Side-chain changes in a nanobody against a Rhodoplanes nucleotidyl transferase domain protein

The target was a polymerase nucleotidyl transferase domain-containing protein from Rhodoplanes roseus. The site lay across two helical stretches and their adjoining loops, where nonpolar side chains sit among charged ones. The binder was a nanobody of 113 residues. All structures and binding outcomes here were estimated by computation, and none was measured.

Target sequence: MERCRGSTGPGGPRSDTPVVRGHWNARACRIMFQEPKIERVMSRDDIIQRIRARAEAVKAFGATALYIYGSRARGDGRTDSDLDVFVDFDPSRFSYVELVGLEDMLSRELELKVQLGTHDALHPLMKSRIEREAIRVL

Starting nanobody: QVQLQESGGGLVQPGGSLRLSCAASGTTFKDSILGWYRQAPGKERELVASINSLGSTYYAESVEGRFTISRDNVKNTLYLQMNSLKPEDTAMYYCRDYYTESWGQGTQVTVSS

Here is the predicted structure of the unmutated complex.
Amino acid sequence: MERCRGSTGPGGPRSDTPVVRGHWNARACRIMFQEPKIERVMSRDDIIQRIRARAEAVKAFGATALYIYGSRARGDGRTDSDLDVFVDFDPSRFSYVELVGLEDMLSRELELKVQLGTHDALHPLMKSRIEREAIRVL
Amino acid sequence: QVQLQESGGGLVQPGGSLRLSCAASGTTFKDSILGWYRQAPGKERELVASINSLGSTYYAESVEGRFTISRDNVKNTLYLQMNSLKPEDTAMYYCRDYYTESWGQGTQVTVSS
Repeated sequence: MERCRGSTGPGGPRSDTPVVRGHWNARACRIMFQEPKIERVMSRDDIIQRIRARAEAVKAFGATALYIYGSRARGDGRTDSDLDVFVDFDPSRFSYVELVGLEDMLSRELELKVQLGTHDALHPLMKSRIEREAIRVL
Repeated sequence: QVQLQESGGGLVQPGGSLRLSCAASGTTFKDSILGWYRQAPGKERELVASINSLGSTYYAESVEGRFTISRDNVKNTLYLQMNSLKPEDTAMYYCRDYYTESWGQGTQVTVSS
């Protein structure tokens, strides 16, 4: 924690030899002494709005509908909760490449771990409950 | 290093045609999801057309029936055939690779009499 307090970083190297400077520059020190940032818990409505802002991208991947479910759709998700999503699609126009790519795009856009599935791949024992709680976003 | 390079823009009369090309290096377009966007002066960048890994296409309503997106995986090139061009199609056109999140530098299309 206190590397900046007890360490003397080397002056900027001027030699021909590469010097492995510790990360004791202002940025590294800021991390060591930085007050905790308030971690924002994205609300259900914020999640929905951000997904809708990317509706054209979801269509470009080939999905025809998108739903959220699980704890974040119910409003009881924690900061570390995944976002559970499933999509409808035309099987002749949507493949695993699209599924993985869409999952990655949404995860980056929302800054959340997105677990993307398809409607027909919902676990049979959970399907009825999932469909009841799902919110159609697109 | 992924690089996308658009070409084929230019000045054309209303009703004319242009074909845009986007060549890729540092990645392959095979199995990717690709798109053409455009940005007119003072407007937001908008999706014009896209093509996914299976060849399934999407078109904005304003260009449906006039523009055709296609891909040549051997040449690693994305195309946009633009027919029946209108002054409102005037914009900078950009190539997008959704998998790598890459953009090209753009090619200008100007439709004026």

Numbering runs sequentially along each chain, without an antibody scheme. At the start, the nanobody's CDR1 loop met the target's Ala60 and Phe61, CDR2 lay along the target's Arg93 to Glu98, and CDR3 reached from the target's Ala57 to Arg108. Every substitution was in the nanobody, and each mutant was built on and compared with the reference, meaning the best design so far.

Y98F removed the hydroxyl from a CDR3 tyrosine that rested on the target's Ala57, Ala60 and Phe61. The mutant was predicted to bind better and became the reference. Phe98 kept both alanines but lost Phe61, while in CDR2, Ser53 left the target's Val97 and Ser56 lost a hydrogen bond to the target's Arg93. These losses do not explain the gain, though a plain ring may suit a surface of methyl groups, which offers a hydroxyl no partner.

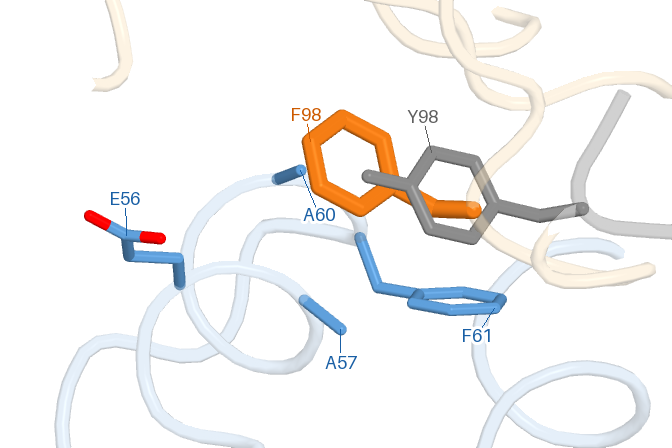
Y98F beside the target's Ala57, Ala60 and Phe61, with the old side chain in gray, the new one in orange and target residues in blue. Each close-up shows one of several predicted models, with close polar atoms joined by dashes; the text counts only contacts that most of the models share.

S53R put a long, positive side chain in place of a CDR2 serine whose backbone and hydroxyl both hydrogen bonded to the target's Glu98. Predicted binding was far worse, and the complex could not be modelled reliably. Arginine near glutamate sounds attractive, but it probably could not fit where serine made such short-range bonds.

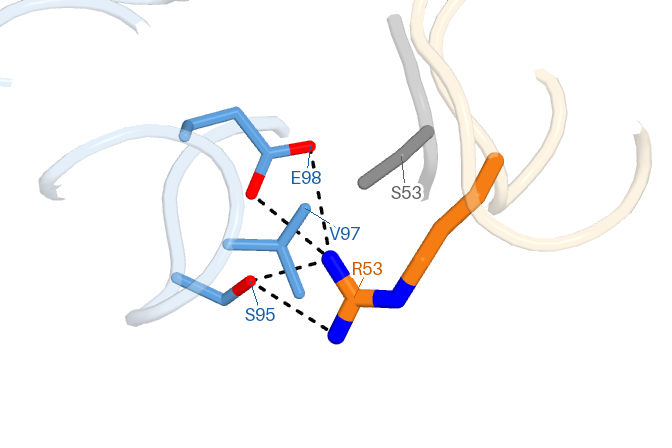
S53R with the target's Ser95, Val97 and Glu98.

E101F replaced a CDR3 glutamate that, in the reference, formed a salt bridge with the target's Arg54 and lay near the like-charged Glu109. The modelled interaction got weaker, so the reference stayed. The ring settled against the target's Asp104, Met105 and Arg108. In this setting, the new packing apparently did not repay the lost salt bridge.

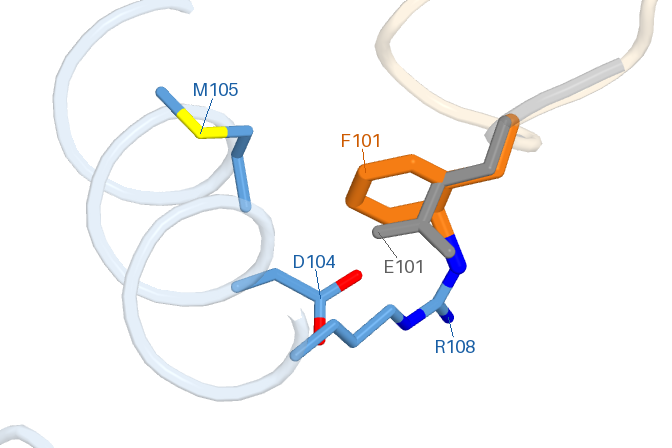
E101F with the target's Asp104, Met105 and Arg108.

L54F enlarged a CDR2 leucine that lay against the target's Arg93, Phe94 and Ser95. This mutant was expected to be a much weaker binder and had no dependable docked arrangement. Both residues are nonpolar, so the likelier difficulty was fitting a broad, rigid ring against this loop.

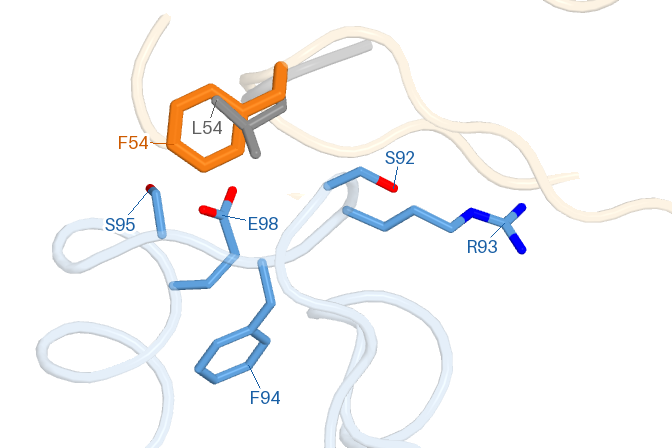
L54F beside the target's Ser92 to Ser95 and Glu98.

I33W introduced the largest side chain in CDR1, where isoleucine touched the target's Ala60 and Phe61. The result was predicted to bind far more weakly, with its placement on the target uncertain. Tryptophan may have held apart surfaces that had fitted closely around isoleucine.

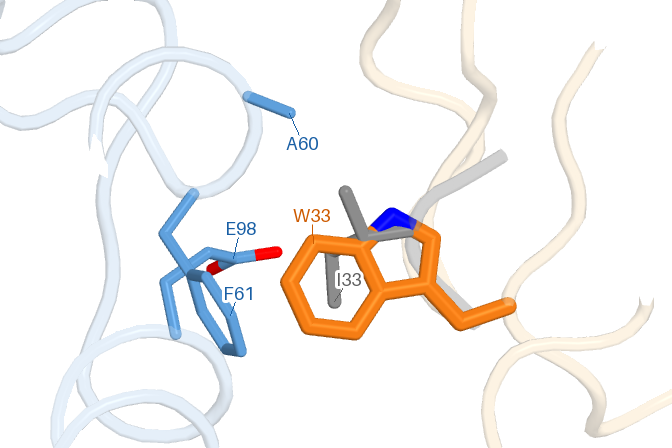
I33W with the target's Ala60, Phe61 and Glu98.

N52H+Y58L+F98Y changed two CDR2 residues and restored the CDR3 tyrosine. Asn52 had hydrogen bonded to the target backbone at Phe61 and Arg93 and touched Glu98, Tyr58 had leaned on the target's Lys59, and Phe98 had covered the target's Ala57 and Ala60. The modelled interaction became much weaker, and no credible complex emerged. Histidine may have been unable to reproduce the asparagine's backbone bonds, but the substitutions cannot be separated here.

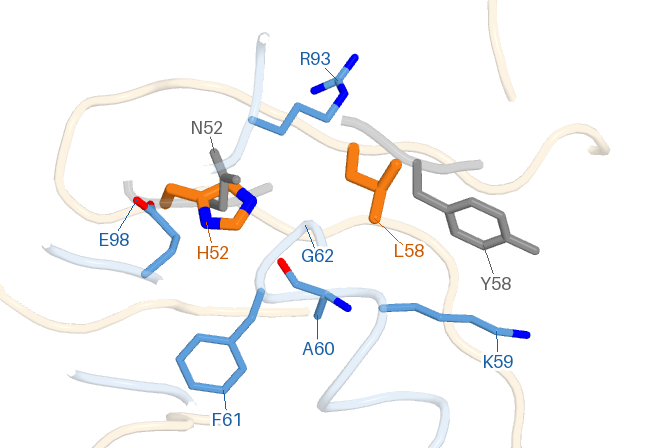
N52H and Y58L with the target's Lys59 to Gly62, Arg93 and Glu98.

L54Q offered a neutral, polar side chain in place of the leucine on the target's Arg93, Phe94 and Ser95. It was predicted to bind far worse, and its orientation was unresolved. Glutamine is close to leucine in size, which suggests that nonpolar character mattered here as well as shape.

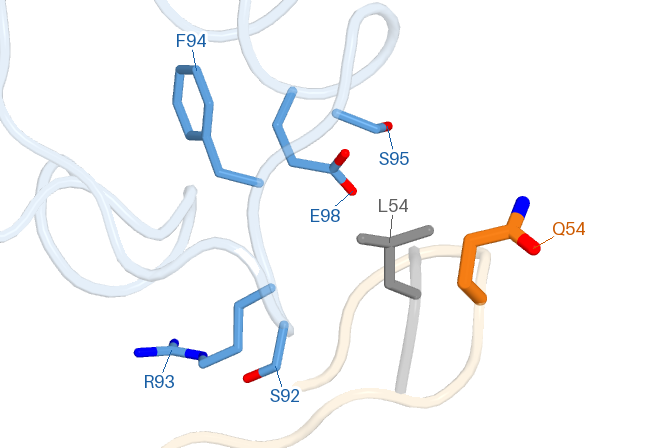
L54Q beside the target's Ser92 to Ser95 and Glu98.

S53R+Y99N+E101V combined substitutions in CDR2 and CDR3. Ser53 had bonded to the target's Glu98, and Glu101 had paired with the target's Arg54. Tyr99 had touched the target's Phe61, Gly101 and Asp104, hydrogen bonding to Asp104 and, through its backbone, to Arg108. A much weaker binder was expected, and the model gave no trustworthy contacts. S53R alone had done likewise, so this said little about its companions.

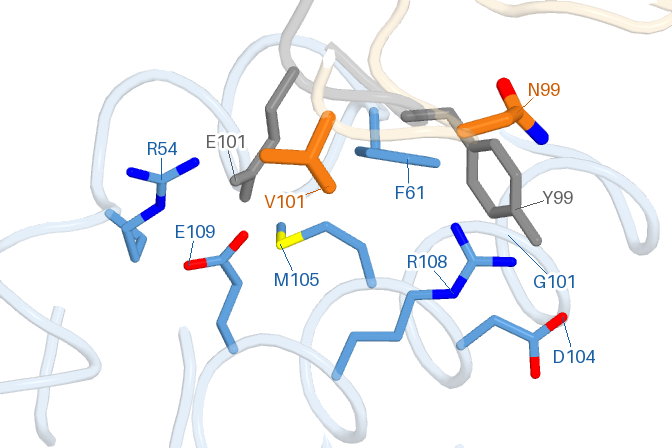
Y99N and E101V with the target's Arg54, Phe61, Asp104, Arg108 and Glu109.

I33Y placed a smaller aromatic than tryptophan where isoleucine met the target's Ala60 and Phe61. Binding was predicted to be far weaker, again without a well-defined complex. Together, the two aromatic substitutions suggested little room for a ring at this position.

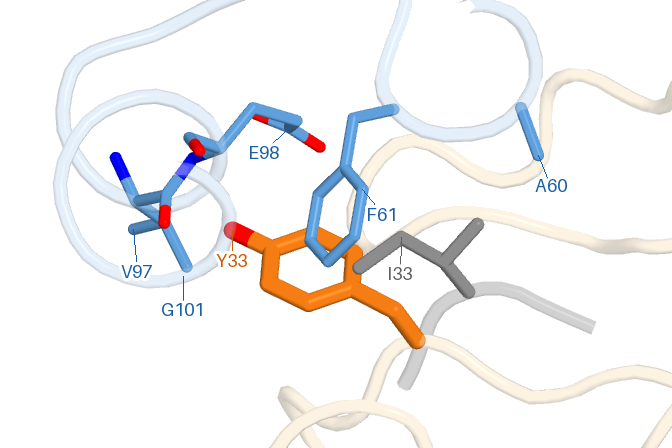
I33Y with the target's Ala60, Phe61, Val97 and Glu98.

S56A removed the hydroxyl from a CDR2 serine that touched the target's Arg93 but no longer hydrogen bonded to it. This mutant was predicted to bind more tightly and became the reference, now carrying Y98F+S56A. Ala56 kept the same contact. An unpaired hydroxyl is costly to strip of water, so a methyl group may have sat more comfortably against the arginine.

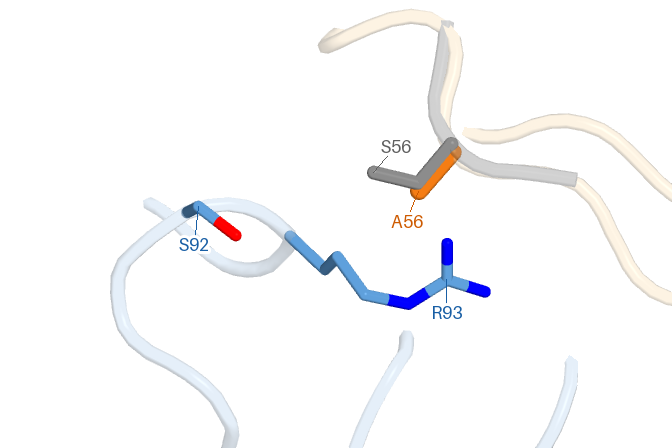
S56A with the target's Ser92 and Arg93.

D31F+S50K+F98N touched all three CDR loops. Asp31 had rested on the target's Val97, Ser50 on the target's Ala60, and Phe98 on the target's Ala57 and Ala60. The modelled interaction weakened greatly, leaving no reliable binding geometry. Bringing a charged lysine and a polar asparagine to the alanine patch was a plausible cause, although no substitution was tested alone.

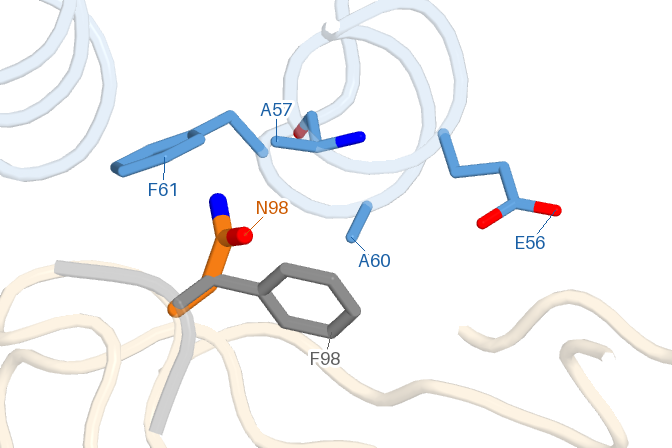
F98N with the target's Glu56, Ala57, Ala60 and Phe61.

L54E put a negative charge where leucine lay on the target's Arg93, Phe94 and Ser95. The mutant was expected to be a far weaker binder and could not be placed with confidence. Any attraction to Arg93 seemingly failed to compensate for losing a nonpolar side chain, and the target's nearby Glu98 may have added repulsion.

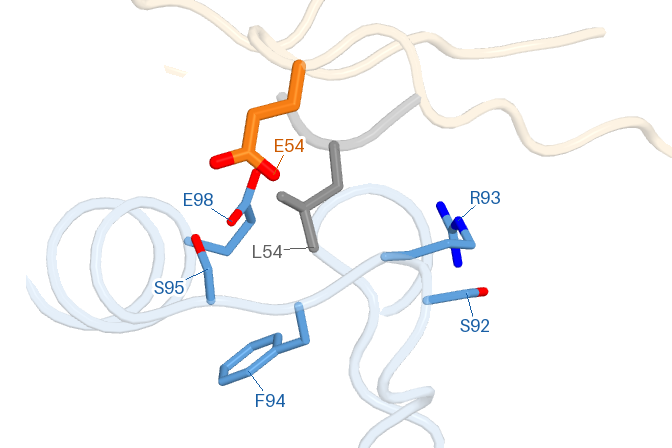
L54E beside the target's Ser92 to Ser95 and Glu98.

Y99N, on its own, shortened the CDR3 tyrosine that now touched the target's Gly101 and Asp104 and hydrogen bonded to Asp104 and Arg108. It was predicted to bind better, and joined Y98F+S56A in the reference. Asn99 gave up Gly101 and Asp104, kept the backbone bond to Arg108 and touched the target's Phe61. Elsewhere, Ser53 regained the target's Val97 and Phe98 regained Phe61. The smaller residue perhaps let the loops settle closer. Its earlier appearance beside S53R had hidden this benefit.

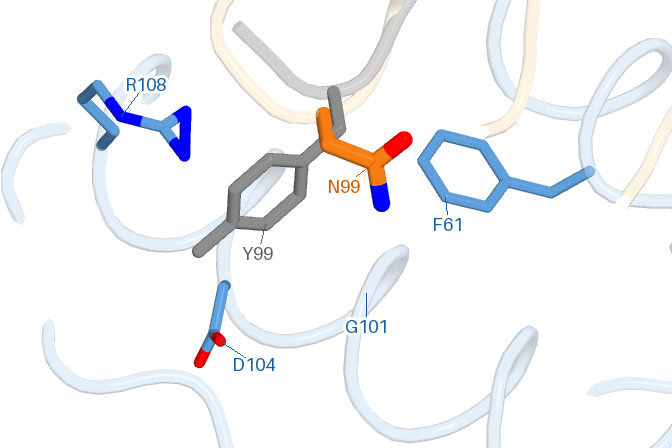
Y99N with the target's Phe61, Gly101, Asp104 and Arg108.

D31F+S53H+N99W installed a ring in each CDR loop. Asp31 and Ser53 had both touched the target's Val97, Ser53 had also bonded to the target's Glu98, and Asn99 had met the target's Phe61 and Arg108. Predicted binding became much worse, with no convincing complex. Crowding would fit the earlier results at positions 53 and 99, but no single substitution could be blamed.

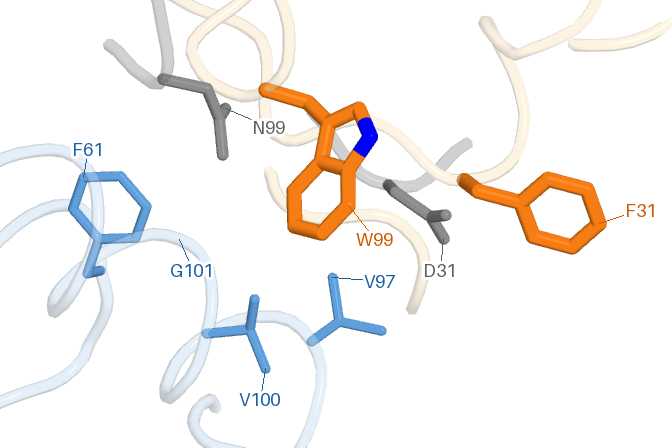
N99W and D31F with the target's Phe61, Val97, Val100 and Gly101.

L54V+Y58N+E101F altered the leucine on the target's Arg93, Phe94 and Ser95, along with two residues that were now doing little. Tyr58 had no consistent target contact, and Glu101, its salt bridge gone, only grazed the target's Met105 and Glu109. The modelled interaction got stronger, and this mutant became the reference. Val54 touched only Arg93. Asn58 lay against the target's Lys59 and hydrogen bonded to its backbone and to Arg93. Phe101 spread over the target's Arg54, Ala57, Met105 and Glu109, while Phe98 lost Phe61. E101F may have cost less this time because there was no salt bridge to lose, but the gain belonged to the combination.

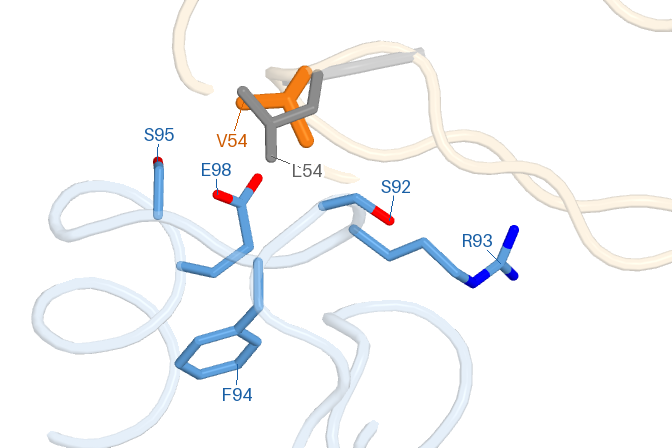
L54V beside the target's Ser92 to Ser95 and Glu98.

That mutant was the best design overall, carrying L54V+S56A+Y58N+Y98F+Y99N+E101F. Its interface was modelled with confidence, and it was predicted to bind far better than the starting nanobody.

Final nanobody: QVQLQESGGGLVQPGGSLRLSCAASGTTFKDSILGWYRQAPGKERELVASINSVGATNYAESVEGRFTISRDNVKNTLYLQMNSLKPEDTAMYYCRDFNTFSWGQGTQVTVSS

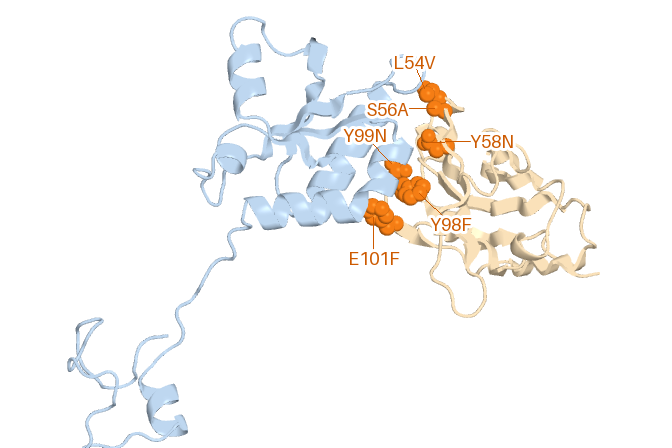
The final complex, with the target in pale blue, the nanobody in pale orange and side chains that differ from the start as orange spheres.

For this target, the predictions favor close-fitting, mostly nonpolar cover for its Ala57, Ala60 and Phe61, supplied by the binder's Ile33, Ser50 and Phe98. Along the target's Arg93 to Glu98, they favor short hydrogen-bonding residues, namely the binder's Asn52 and Ser53, supported by the backbone of Thr57. Beside the target's Arg93, they favor alanine at binder position 56 and a modest aliphatic residue at 54, either leucine or, in the final combination, valine. Asparagine suited binder position 99, keeping the backbone bond to the target's Arg108. The binder's Asn58 and Phe101 were supported only as part of a group, and phenylalanine at 101 was unfavorable when it displaced a salt bridge. The predictions argue against large aromatics at binder position 33, arginine at 53, and phenylalanine, glutamine or glutamate at 54. Across the site, they favor trimming side chains over adding bulk where the fit is already close.